Designing a minibinder against a bacterial ribonuclease P protein

How do you bury exposed hydrophobic side chains when they are ringed by arginines and lysines that need water or a polar partner? That was the problem at this site on the ribonuclease P protein component from a candidate-phyla bacterium.

The target sequence: MLARQYRLKSSRDISRVFRTGRFGRSDSLLVKAAPNHLAYSRAVVVVSKKVDKRAVVRNRNRRRLVAELNKRWQTVRPGYDIVITVRADLAETDLAELQQQLSRSLAKAQVIAED

The starting minibinder, with 72 residues and three helices: MTILEHFQRQRGEATTLAEMALALEFFSAPISAVEYLQENGLDEDPYSDAEMAKIKAVYQALEDEYNRKKNQ

The predicted pose of the binder on its target:
């Protein structure tokens, strides 16, 4: 789980990210990111209700992605607010593919370095 | 510009079914994020119920238009 200071918790900030942000999209993920005015980045991970209407299923998907984001948080550029949406069920996505989709989506949103 | 104004502009620009579907996805993502924060008591700067209703109404209007066009 991300440390409290790295959690994006404001509807107004989320709206700003979607209004002004860059995006990166993969089969399972949509990432939107916009500069903030802080020395560090913040993120929120959510699962679309189109994936499943049941909260328990959405929370399982969310926790899986949060774990992968937390493992790589040090590679994320500081100074961004980031919204990561799970847009497809991750049940058939193995760990290596999930890590790859997360890397590609973050890179396309310009919040990690490409190489 | 507000998120509502942003959505209304994007709705006006989406003319094909493919463009409408993409816009619906970009509208639904922030709504899902806001709902997650609200449902879990995590939202430190929430929209009012009235503001959320307006945001969702723009989404619903585009979805209705998409469905009408799809059924032609």

All structures and binding outcomes here were computed, not measured. Each trial was made on the best design so far, called the reference.

1. V34W presumably made the binder superior to the reference in modelled binding. In helix 2, the valine had touched only target S11. Tryptophan also reached I14 and S15 and hydrogen-bonded to the S11 backbone, so its broad ring and NH donor seemed to suit this target helix. The substitution was kept.

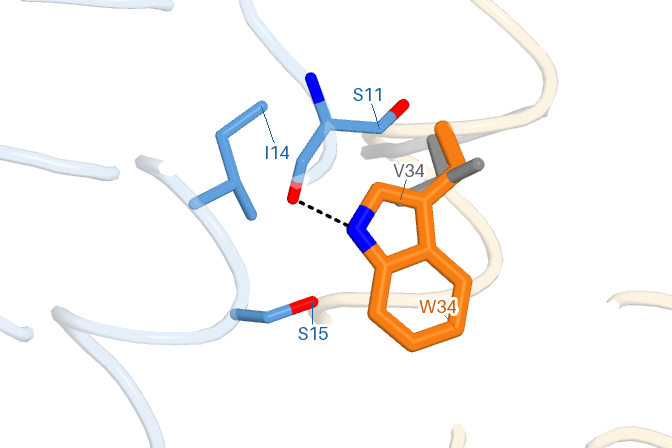
V34W beside target S11, I14 and S15, with the old side chain gray, the new one orange and target residues blue. The close-ups each come from a single predicted structure, whose polar contacts are dashed; the discussion ignores those that don't recur across predictions.

2. After E51L, the binder was predicted to hold the target more loosely than the reference did. The helix 3 glutamate had formed a salt bridge with target R12, whereas leucine found no lasting partner. Losing the charge pair apparently outweighed new contacts from binder D45 and Y47, and E51 stayed.

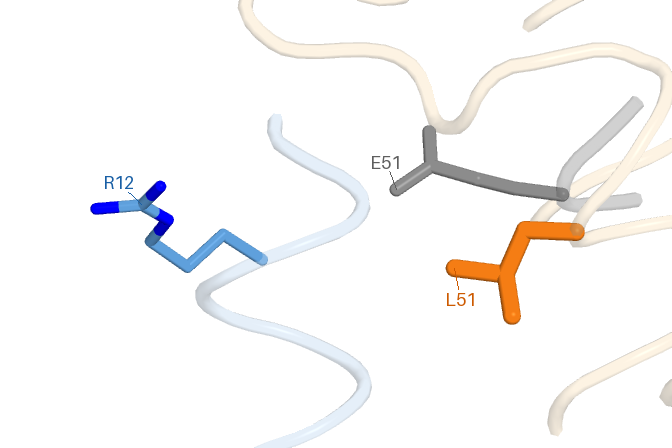
E51L with target R12.

3. E44M came out as probably a much worse binder in the model. This loop glutamate had rested against target K9, with a hydrogen bond between their backbones. Methionine kept neither contact, and binder W34 lost its hydrogen bond too. Since methionine has the same backbone groups, the loop or the overall pose had probably shifted. The reference stood.

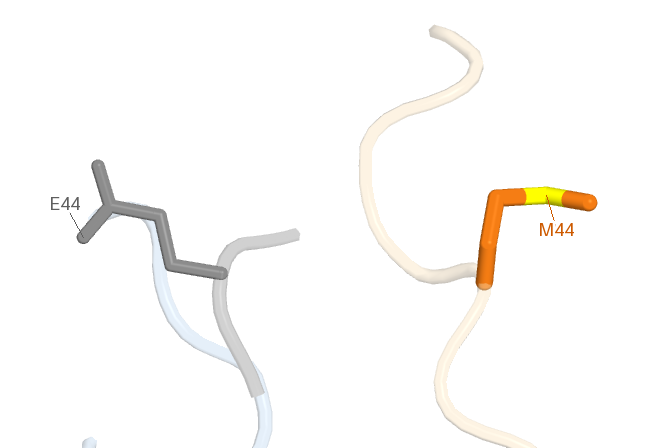
E44M, with the old binder laid onto the new pose and no target residue close enough to draw.

4. Carrying A29E, the binder was expected to attach less firmly. The helix 2 alanine had sat against target F18 and T85. Glutamate traded T85 for L30, while binder F26 lost its own contact with target L30. A longer, charged side chain likely fitted this mostly nonpolar spot poorly, and it was dropped.

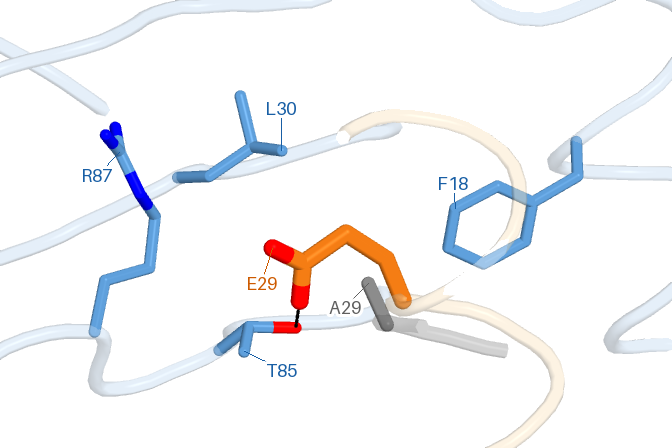
A29E among target F18, L30, T85 and R87.

5. For predicted binding, E51K left the design inferior to the reference and was not kept. Like leucine before it, lysine gave up the salt bridge to target R12 and made no steady contact. Together, the two trials suggested that the negative charge was what mattered here.

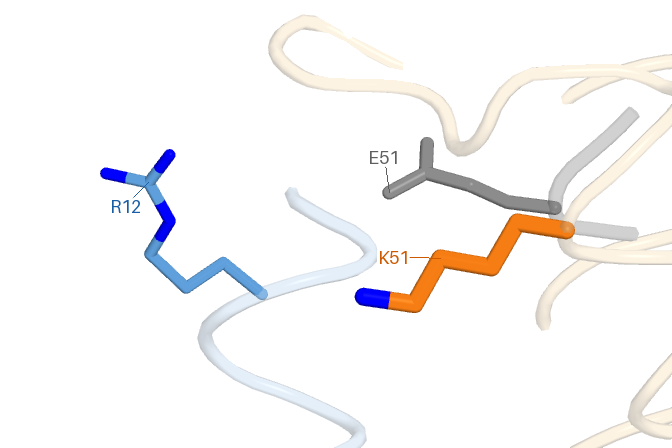
E51K with target R12.

6. After L37Y, the modelled grip was far looser than that of the reference. The helix 2 leucine had touched target K9. Tyrosine added L8, I14 and V44, plus a hydrogen bond to the L8 backbone. However, binder Y36 came away from target V44, and binder I3 and D45 also lost contacts. The ring may have made room at its neighbors' expense, so extra contacts were no guarantee of a better fit. Leucine stayed.

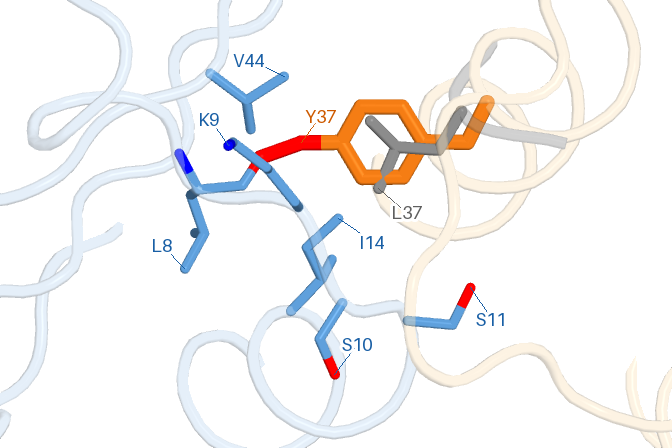
L37Y with target L8, K9, I14 and V44.

7. The prediction for Y36G was a much worse binder. Tyrosine had stretched from helix 2 across target V44 and V46 and both touched and hydrogen-bonded to R62, serving the nonpolar strand and its charged edge at once. Glycine lost all of this and may also have destabilized the helix. It was discarded.

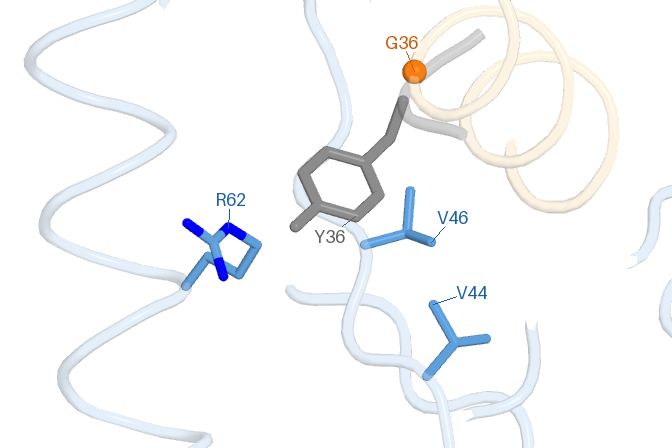
Y36G with target V44, V46 and R62.

8. With A33L, the binder was expected to attach far less firmly. The alanine methyl on helix 2 had nestled against target I14 and V46. The variant could not be placed reliably, so its contacts were unknown, but crowding at a close approach was a plausible cause. Alanine was retained.

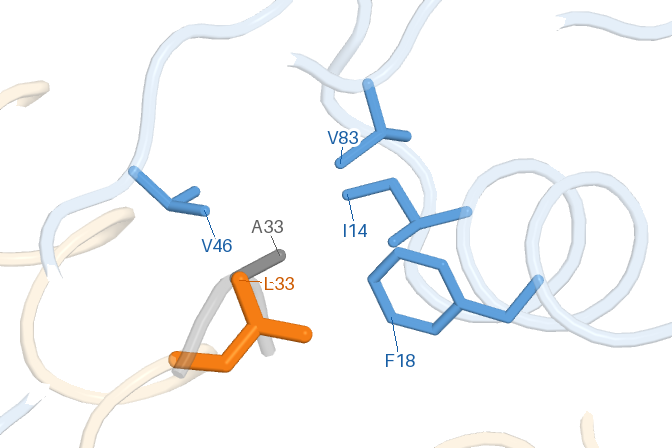
A33L with target I14, F18, V46 and V83.

9. P46F made the design far inferior to the reference in computed binding. The loop proline had only grazed target S11 and R12, and phenylalanine only grazed S11, so direct contacts explained little. Binder E44 did lose its backbone hydrogen bond to target K9, hinting that the rigid proline shaped the loop. It stayed in place.

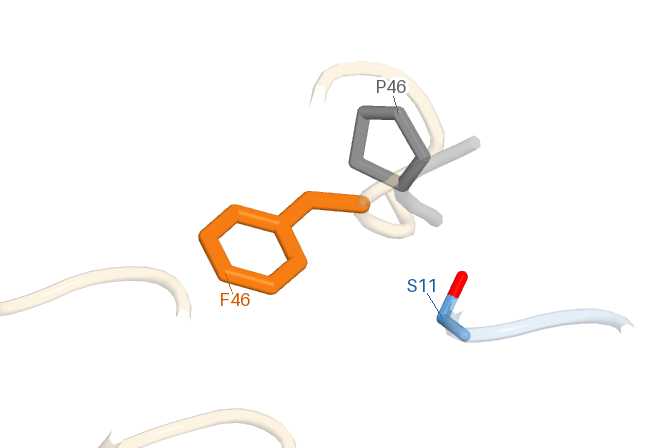
P46F near target S11.

10. After F26L, the binder was predicted to hold on more tightly than the reference did. The helix 2 phenylalanine had touched target F23, L30 and K32, while leucine kept only L30. Binder H6 gained a hydrogen bond to the target F18 backbone, so the smaller side chain may have let helix 1 settle better. This became the reference.

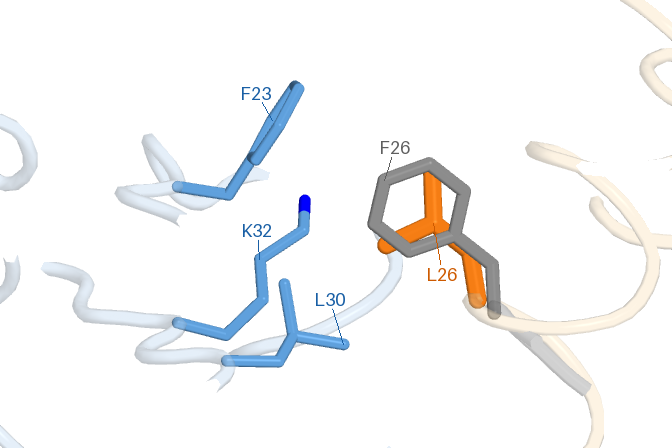
F26L with target F23, L30 and K32.

11. D43W was, by the model's estimate, a much worse binder. The loop aspartate had hydrogen-bonded to both the side chain and backbone of target S11, a job suited to a short carboxylate near the start of a helix. Tryptophan merely leaned on S11. New hydrogen bonds from binder D45 apparently did not compensate, and the substitution was dropped.

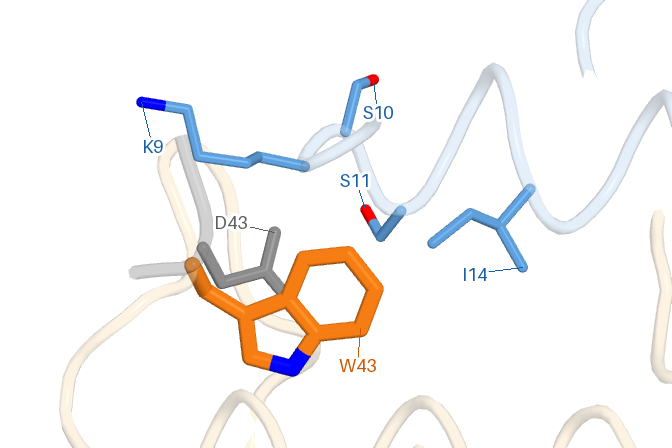
D43W with target K9, S10, S11 and I14.

12. Carrying M1E+W34S+Y47T, the binder was expected to attach far less firmly. In the reference, the binder's M1 backbone had hydrogen-bonded to target R19, while its W34 and loop residue Y47 together covered target S11, R12, I14 and S15. No reliable pose emerged for the variant. Removing two large rings was a likely cause, though the three substitutions could not be separated. None was kept.

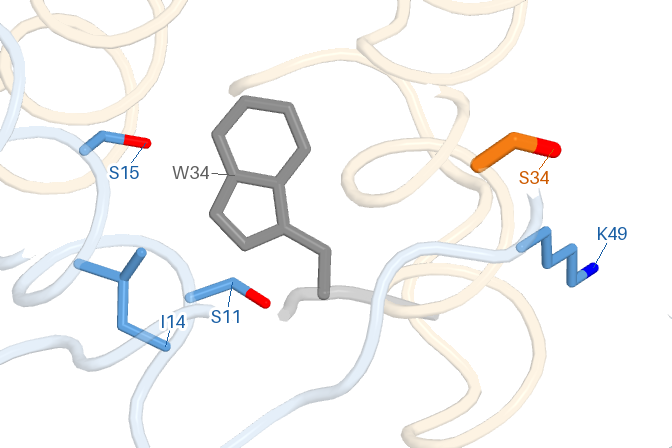
W34S with target S11, I14, S15 and K49, the variant laid onto the earlier design's pose.

13. I3V+E35T+E51L left predicted binding inferior to that of the reference. In helix 1, valine only brushed target S15 and R19, where isoleucine had made full contact. The other two substitutions removed salt bridges from helix 2 to target K49 and from helix 3 to target R12. E51L had been unfavorable alone and probably contributed, but the others' shares were unknown. The reference was unchanged.

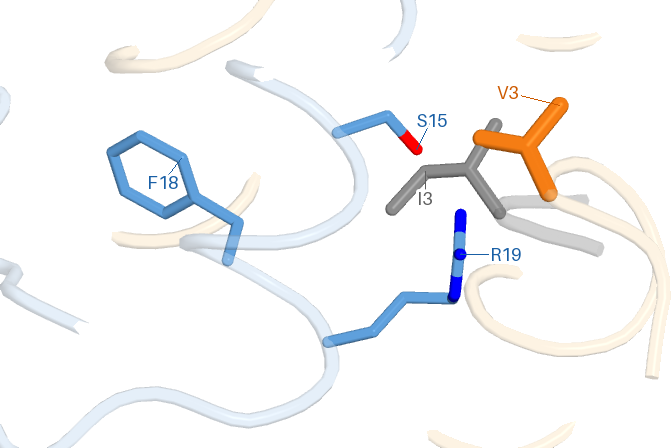
I3V with target S15, F18 and R19.

14. After E25R+E44D+Y47E, the computed hold was far looser than the reference's. Binder E25 in helix 2 had paired with target R25 and R87, and its replacement put a positive charge beside R87, despite a backbone hydrogen bond to it. In the loop, the shorter D44 lost target K9, and E47 lost the tyrosine's contacts with target S11, R12 and S15. Any of these could have hurt, and all were dropped.

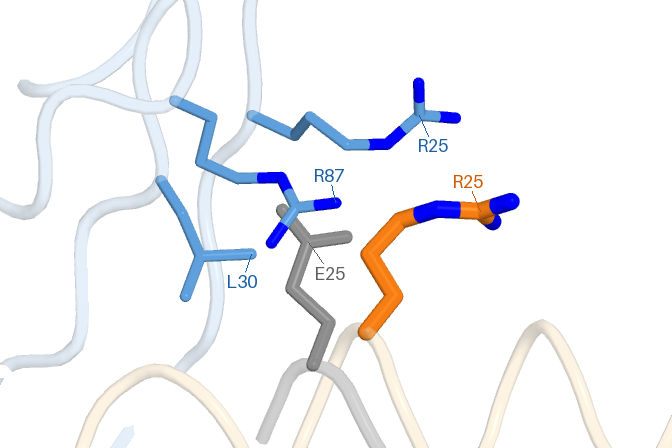
Binder E25R with target R25, L30 and R87.

15. R11Y+P30F+E35D was probably a better binder, according to the model. In helix 2, proline had touched only target F18, while phenylalanine covered I14 and S15 as well and restored a backbone NH to the helix. Binder D35 preserved the salt bridge to target K49, and position 11 in helix 1 made no steady contact before or after. Binder F7 gained target F18, although binder W34 lost its contacts with target S11. P30F was the most suggestive change, but it was never tested alone. All three were carried forward.

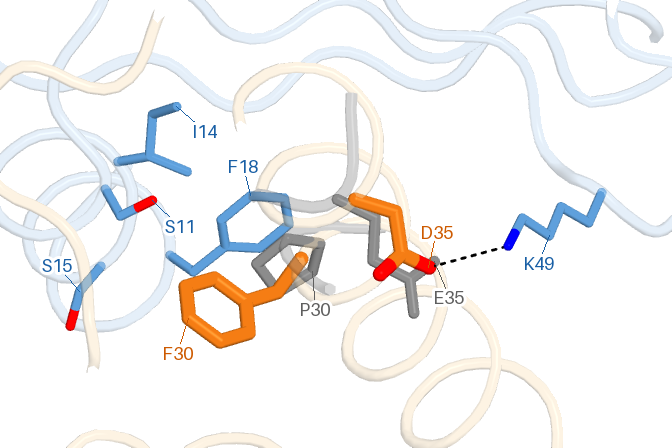
P30F and E35D with target S11, I14, S15, F18 and K49.

16. With L26Q+Y36I+Q38I, all in helix 2, the binder was expected to attach far less firmly. Binder Q26 still touched target L30, reached F18 and hydrogen-bonded to K32, while position 38 lost only a glancing contact with target S11. Binder I36 gave up target V44, V46 and R62. That echoed Y36G and made the missing ring the likeliest cause, without isolating it. The set was rejected.

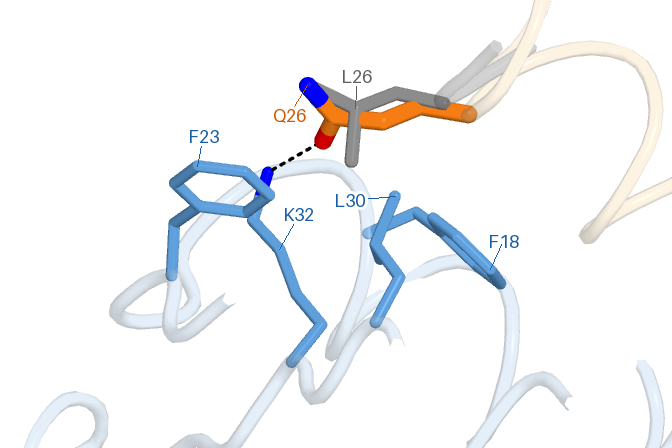
L26Q with target F18, F23, L30 and K32.

The best design overall came from trial 15. It carried R11Y+F26L+P30F+V34W+E35D and was predicted to bind far better than the start, with a confidently modelled interface.

Its sequence: MTILEHFQRQYGEATTLAEMALALELFSAFISAWDYLQENGLDEDPYSDAEMAKIKAVYQALEDEYNRKKNQ

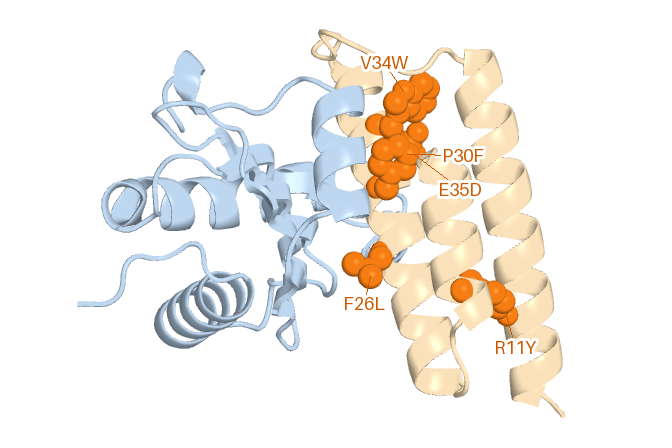
The final complex, with the target pale blue, the binder pale orange and side chains that differ from the start as orange spheres.

The predictions favored a nonpolar face on binder helix 2, with each side chain sized to its spot. That meant tryptophan at 34, and probably phenylalanine at 30, against the target helix around I14 and S15, and tyrosine at 36 over target V44, V46 and R62. Alanine was preferred at binder positions 29 and 33, and leucine did better than the aromatic residues it was compared with at 26 and 37.

Around that face, the predictions favored acids opposite the target's basic residues. The clearest case was binder E51 with target R12. The pairs from binder E25 to target R25 and R87, and from binder D35 to target K49, fitted the pattern but were not tested alone. The binder loop did best with D43, E44 and P46 intact, and probably Y47, following target K9 to S15. The things to avoid were extra bulk or charge at the two alanines, removal of the large interface rings, loss or reversal of paired charges, and hydrophobic replacements in that loop.